# A nanobody against a Caulobacter toxin

The target was a Caulobacter toxin, possibly a single domain of it. Every structure and binding change described here was predicted by computer, not observed in an experiment.

Target: MSGYRLSFLARRDIDDIRAYSKAQWGPRRAAAYLRDIQRAFDLVGSHPAAGRQDERLISVYRRHTVGSHVIFYRSASQMTLIVRILHQQMDPSSHL

Starting nanobody: EVQLVESGGGLVQAGGSLRLSCVASGIDVEYDKLAWYRQPPGNERDWVATIAIFSTNYADSVKGRFTVSRDNAKNTLYLQMNSLEPEDTATYYCWDAFSKIWGQGTLVTVSS

Here is the predicted structure of the unmutated complex.
């Protein structure tokens, strides 16, 4: 079973997404969207090559889009490290 | 490092209910992927339920009867078991997907 971990900043990103989604769409729609995000975490954890290499960053980061968000992640030791989960309108160079 | 300590097992009659606890240290259950497994006497360990950040999943044999949840303030994972059957008799284990650590297990015996 492959795995992932969230960085400290990614945990904050999740908290913000959870609160915003609930406030904007109510609990039912928010739960559905968050489950899509969960599936994306599972995907990049089990298939790290599934995302694209980010051409704008000189790094080992890869990206995977889910809904209106982009998951930025990299390999760390024996698992996928989810570094940030940013809204697609945000400039990743300012937040990585 | 990571430790998982299960408790709450015991003897219960068929149709009864029981709540198991798994107290975690070295991880934050709110942002982890954890699971319950069980090992019936003389058999292999079977998956029961998984809780991730935004989802829960259950084996078909326990759907509708078992509920997994967590208390982030206590860093504790729960398994609420209702409508217990003798076939639910097993040692129940908590498992952390990131560290691959198992708890020591807690025995549940369901009598007819």
């Amino acid at each position: 079973m492959s795995g992932y971990r969230l960085s400290f900043l990614a945990r904050r990103d999740i908290d913000d997404i959870r609160a915003y989604s609930k406030a904007q769409w109510g609990p039912r729609r928010a739960a559905a969207y968050l489950r899509d995000i969960q599936r994306a975490f599972d995907l990049v954890g089990s298939h790290p090559a599934a995302g694209r290499q980010d051409e704008r960053l000189i790094s080992v980061y890869r990206r995977h889009t889910v809904g209106s968000h982009v998951i930025f992640y990299r390999s760390a030791s024996q698992m996928t490290l989810i570094v940030r989960i940013l809204h697609q309108q945000m400039d990743p160079s300012s937040h990585l | 490092e990571v430790q998982l300590v299960e408790s709450g097992g015991g003897l219960v009659q068929a149709g009864g209910s029981l709540r198991l606890s798994c107290v975690a240290s070295g991880i934050d259950v709110e942002y982890d992927k954890l699971a319950w497994y069980r090992q019936p006497p003389g058999n292999e360990r079977d998956w029961v339920a998984t809780i991730a950040i935004f989802s829960t999943n259950y084996a078909d044999s326990v759907k509708g009867r078992f509920t997994v949840s967590r208390d982030n303030a206590k860093n504790t994972l729960y398994l609420q078991m209702n409508s217990l059957e003798p076939e639910d008799t097993a040692t129940y284990y908590c498992w952390d997907a990131f560290s691959k650590i198992w708890g020591q297990g807690t025995l549940v015996t369901v009598s007819s």

Residues were numbered sequentially along each chain, without an antibody scheme. The nanobody's CDR1 lay against the target's helices, with Tyr31 packed on target Arg11 and Asp15 and hydrogen-bonded to the latter. Binder Asp28, Glu30 and Lys33 formed salt bridges with target Arg11, Arg18 and Asp42, respectively.

In CDR2, Ile53 and Phe54 shared a largely hydrophobic patch around target Ile14, their backbones hydrogen-bonding to target Gln38. From CDR3, Trp95 met target Met1, and Phe98 rested on target Arg5 and Met79. Each trial modified the best design so far, called the template.

## 1. Y31E and S55F

According to the prediction, Y31E with S55F made the binder far worse at holding the target. No reliable pose emerged. Glutamate replaced the ring of binder Tyr31 and may have repelled target Asp15, while phenylalanine added bulk where Ser55 had only grazed target Gln38.

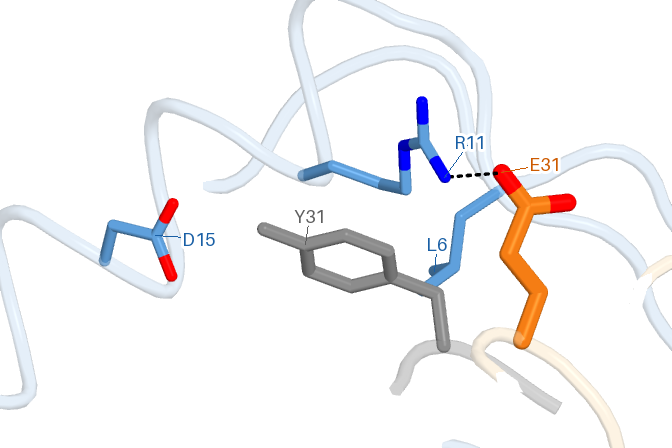
Y31E beside target Leu6, Arg11 and Asp15, with the old side chain gray, the new one orange and target residues blue. In every panel, a dashed line is a polar contact in that particular model; the text counts only contacts that most of the models share.

## 2. Y31G and I53P

In the model, the Y31G/I53P variant associated far less readily than the template. It could not be placed confidently. Glycine removed the side chain that met target Arg11 and Asp15. Proline, rigid and lacking an amide hydrogen, may have disturbed the CDR2 backbone bond to target Gln38.

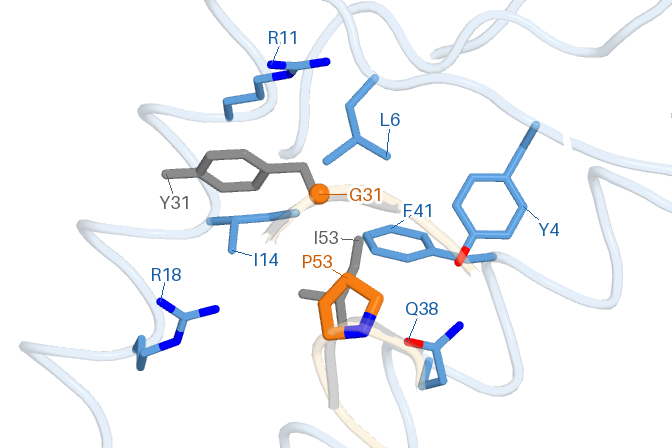
I53P and Y31G, overlaid on the template's pose, near target Arg11, Ile14 and Gln38.

## 3. K33R and F54L

Judged against the template, the K33R/F54L variant's predicted hold was far looser. Its position was uncertain. Arginine preserved the charge facing target Asp42 and leucine remained hydrophobic, so shape may have mattered, perhaps that of the ring against target Ile14, Leu34 and Ile37.

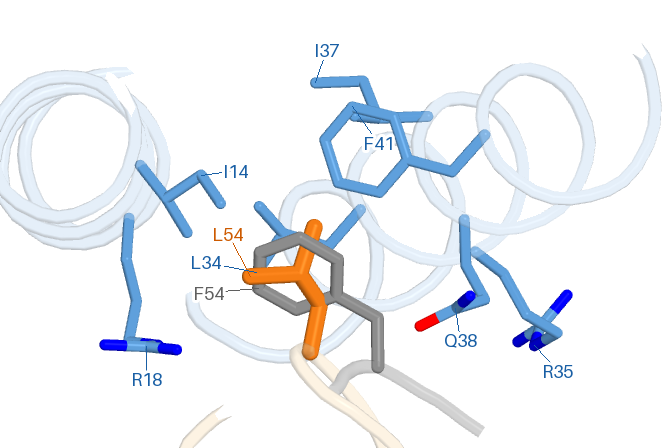
F54L among target Ile14, Leu34, Ile37 and Gln38.

## 4. I53L and A97S

I53L with A97S was predicted to make the binder better at holding the target. Binder Leu53 kept target Ile14 and the backbone bond to Gln38, but left Leu6 and Phe41. Ser97 brushed target Met79, where alanine had made no steady contact. Binder Asp32 replaced Asp28 in pairing with target Arg11, and Phe54 lost target Ile37.

These exchanges did not clearly explain the gain. Both substitutions entered the template.

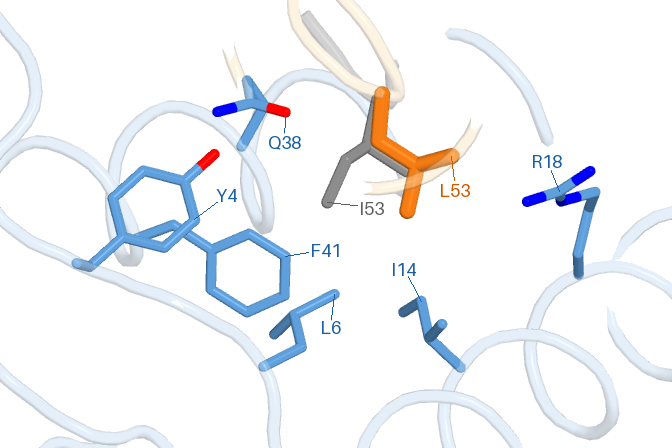
I53L near target Leu6, Ile14, Gln38 and Phe41.

## 5. Y31E and S97A

The Y31E/S97A variant was computed to associate far less readily than the template. No dependable pose was found. Binder Tyr31 had by now also reached target Leu6 and Arg12, whereas Ser97 only skimmed target Met79. Losing the ring and setting an acid beside target Asp15 seemed the likelier cause.

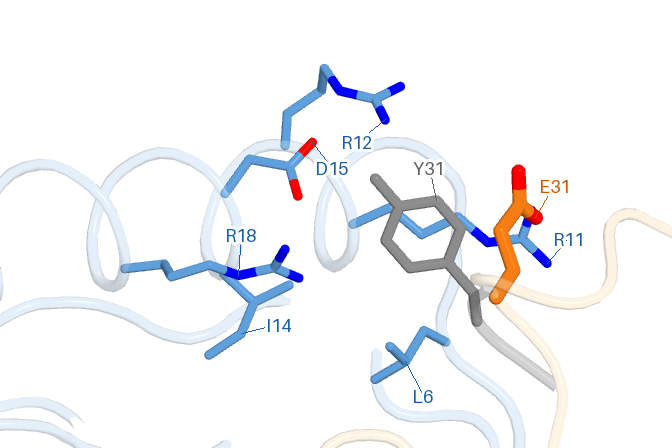
Y31E, overlaid on the template's pose, near target Leu6, Arg11, Arg12 and Asp15.

## 6. Y31F and F98L

Compared with the template, Y31F with F98L gave a far looser modelled hold. The complex was poorly defined. Binder Phe31 lacked the hydroxyl for hydrogen bonding near target Arg12 and Asp15, and Leu98 lacked the ring that had covered target Arg5 and Met79. Either loss could have mattered.

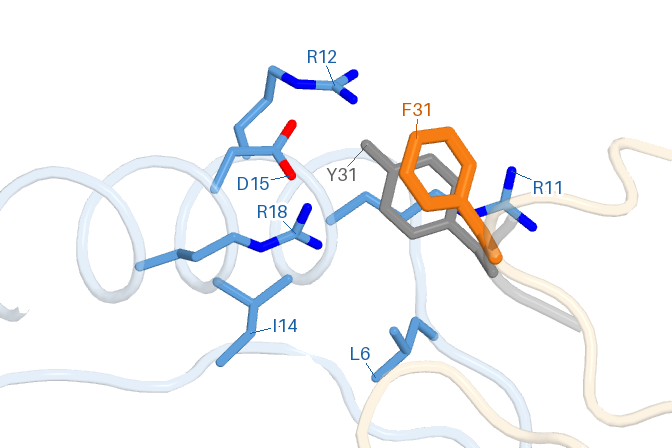
Y31F, overlaid on the template's pose, near target Arg11, Arg12 and Asp15.

## 7. F54H and S55T

By the prediction, F54H with S55T left the binder far worse at holding the target. No convincing arrangement appeared. Histidine's smaller, polar ring probably suited target Ile14 and Leu34 poorly, though threonine also added a branch beside target Gln38.

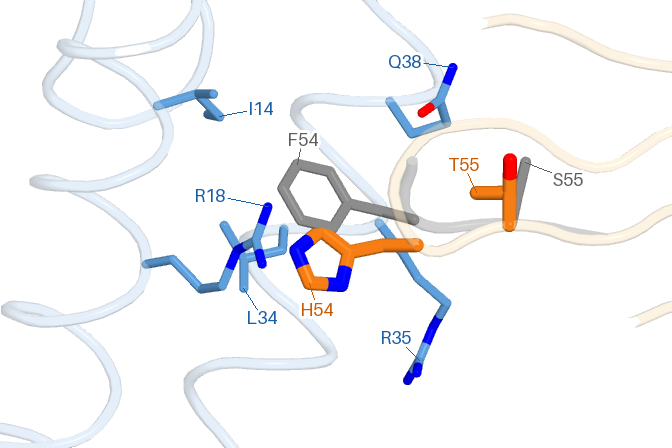
F54H and S55T, overlaid on the template's pose, near target Ile14, Leu34 and Gln38.

## 8. A52N and S55N

The modelled A52N/S55N variant associated far less readily than the template. Its placement remained unresolved. Binder Ala52 and Ser55 had both lightly touched target Gln38, and Ala52 also target Tyr4. Larger amide side chains may have crowded this part of the loop.

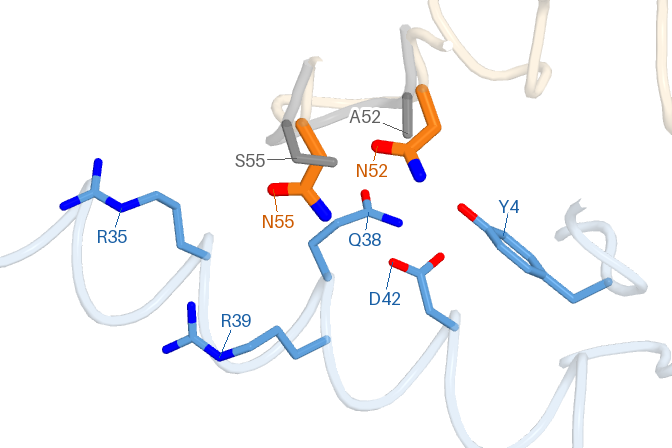
A52N and S55N, overlaid on the template's pose, near target Tyr4 and Gln38.

## 9. Y31H and K100R

Relative to the template, the Y31H/K100R variant's predicted hold was looser. Binder His31 still packed on target Leu6 and Arg11 and hydrogen-bonded to Asp15, but lost the packing on Asp15 and the bond to Arg12. Binder Arg100 turned a glancing contact with target Gln78 into a hydrogen bond, and Asp28 regained target Arg11. Histidine seemed only a partial stand-in for tyrosine.

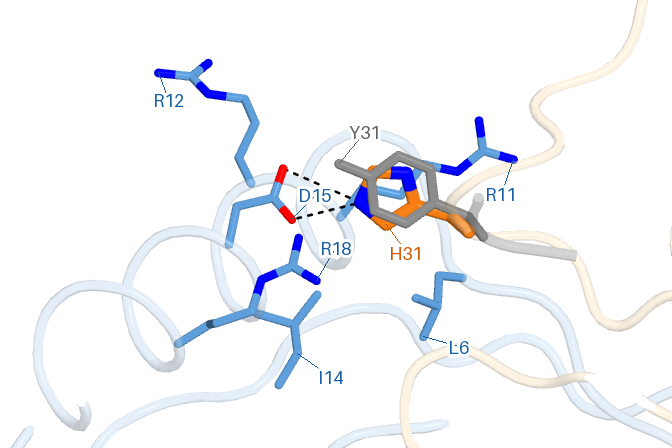
Y31H beside target Leu6, Arg11, Arg12 and Asp15.

## 10. I27L and L34I

According to the prediction, I27L with L34I made the binder far better at holding the target. Neither CDR1 position had made steady contact, and afterwards only Leu27 grazed target Arg5. Elsewhere, binder Asp28 bridged to target Arg11, Asp96 bridged to target Arg5, and Tyr31 reached target Ile14.

The substitutions may have acted indirectly by reseating the loop, though their contributions could not be separated. Both were carried forward.

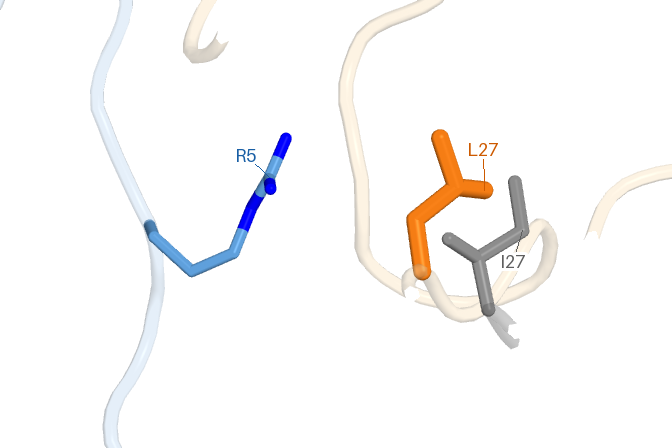
I27L beside target Arg5.

## 11. Y31Q and F54I

In the model, the Y31Q/F54I variant associated far less readily than the new template. No trustworthy pose resulted. Binder Tyr31 and Phe54 had both packed on target Ile14, with Phe54 also on target Arg18. Flexible glutamine and branched isoleucine probably could not reproduce those flat surfaces.

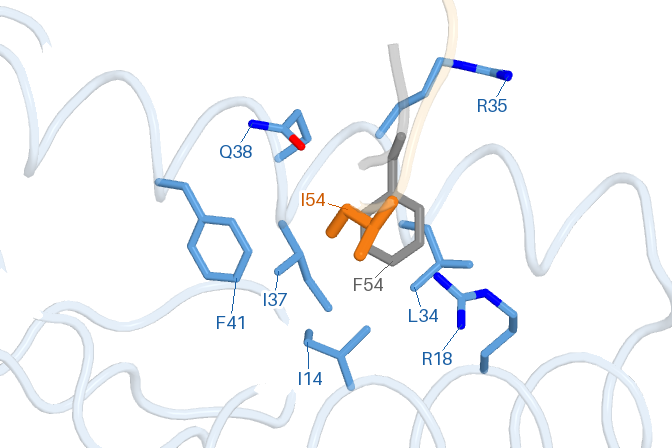
F54I among target Ile14, Arg18, Leu34 and Gln38.

## 12. Y31F and F54S

Judged against the template, the Y31F/F54S variant's computed hold was far looser. Binder Phe31 kept target Leu6, Arg11 and Ile14 but lost Asp15, consistent with its missing hydroxyl. Ser54 lay against target Arg35 and Gln38, away from Ile14, Arg18 and Leu34. The backbone bonds from binder positions 53 and 54 to target Gln38 also disappeared.

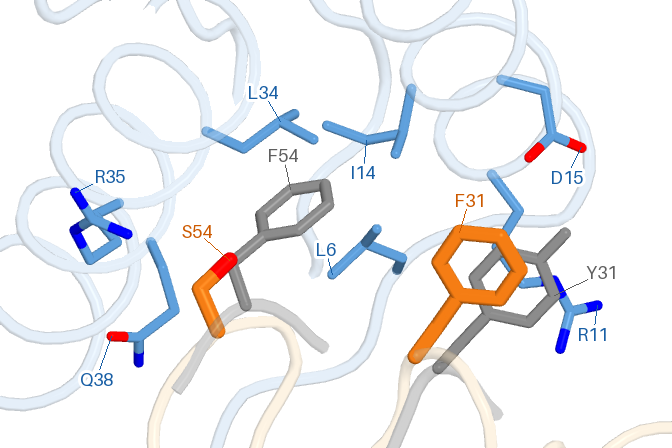
Y31F and F54S near target Arg11, Ile14, Asp15, Arg35 and Gln38.

## 13. T50I and D96E

T50I with D96E was predicted to make the binder worse at holding the target. Binder position 50 made no steady target contact either way, and Glu96 retained the salt bridge to target Arg5. The contacts left the decline unexplained.

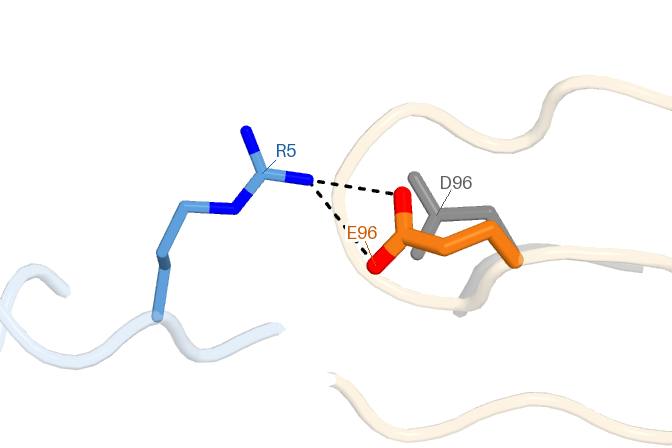
D96E beside target Arg5.

## 14. D32E and S97A

The D32E/S97A variant was expected to associate far less readily than the template. Binder Asp32 had packed on target Arg5 and bridged both Arg5 and Arg11, but Glu32 kept only the Arg5 bridge. Ala97 lost serine's faint contact with the target's N-terminus. Binder Tyr31 also lost packing on target Ile14 and Asp15, and Phe54 on target Arg18, suggesting that the longer acid, the missing hydroxyl or both had shifted the interface.

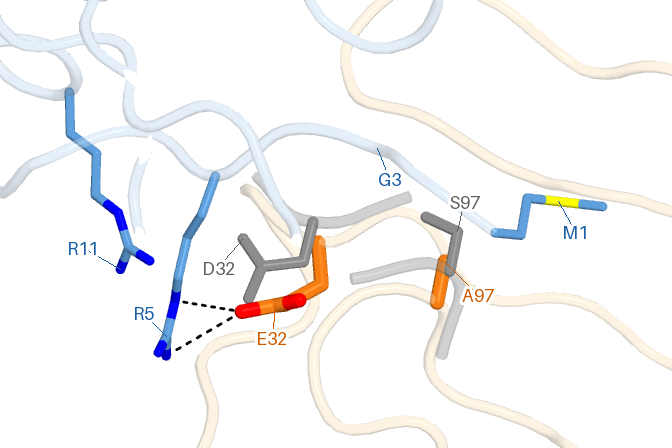
D32E and S97A near target Met1, Gly3, Arg5 and Arg11.

## 15. Y31M and F54T

Against the template, Y31M with F54T gave a far looser predicted hold. The binder had no well-defined position. Methionine lacked tyrosine's ring and its hydroxyl for target Asp15, while threonine was probably too short to span target Ile14 and Leu34.

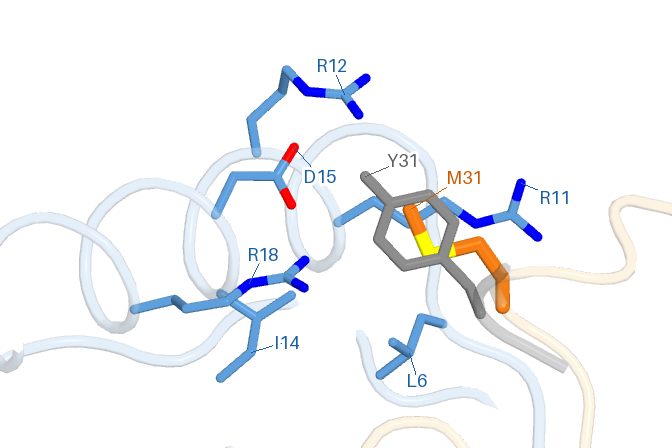
Y31M, overlaid on the template's pose, near target Leu6, Arg11, Ile14 and Asp15.

## 16. F54Y and F98N

By the prediction, F54Y with F98N made the binder far worse at holding the target. The pose was again uncertain. Tyrosine may have brought an unwelcome hydroxyl toward target Ile14 and Leu34, while asparagine removed the ring lying on target Tyr4, Arg5 and Met79.

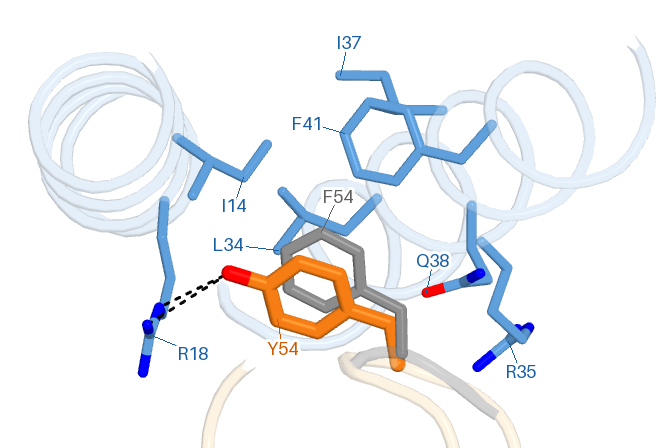
F54Y among target Ile14, Arg18, Leu34 and Gln38.

## What the target wanted

The best design came from trial 10 and carried I27L, L34I, I53L and A97S. Its predicted binding was far better than the starting design's, with a moderately confident interface.

Final nanobody: EVQLVESGGGLVQAGGSLRLSCVASGLDVEYDKIAWYRQPPGNERDWVATIALFSTNYADSVKGRFTVSRDNAKNTLYLQMNSLEPEDTATYYCWDSFSKIWGQGTLVTVSS

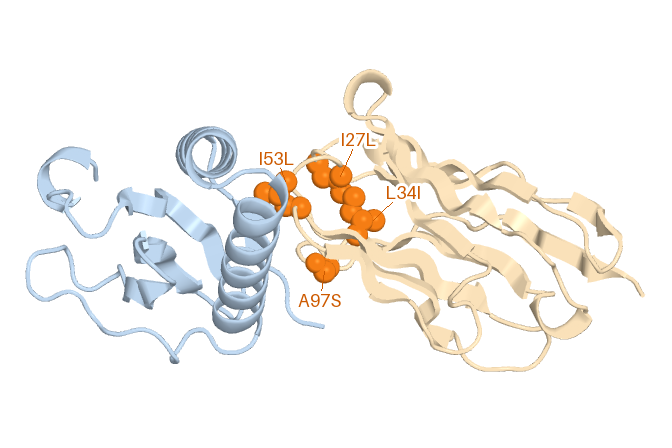
The final complex, with the target pale blue, the binder pale orange and side chains differing from the start as orange spheres.

The predictions favored tyrosine at binder position 31, packing around target Arg11 and hydrogen-bonding to Asp15. They favored phenylalanine at 54 against target Ile14 and Leu34, and at 98 over target Tyr4, Arg5 and Met79. Binder Leu53 joined Phe54 in backbone bonding to target Gln38, flanked by small residues at 52 and 55.

Around this core, the preferred binder matched charges: Asp28, Asp32 and Asp96 faced target Arg5 or Arg11, Glu30 faced Arg18, and Lys33 faced Asp42. Binder Leu27, Ile34 and Ser97 accompanied the gains with little or no direct contact.

Substitutions always came in pairs, so these preferences remained inferences. The predictions argued against replacing the aromatic residues at 31, 54 and 98, enlarging those at 52 and 55, or lengthening the aspartates at 32 and 96.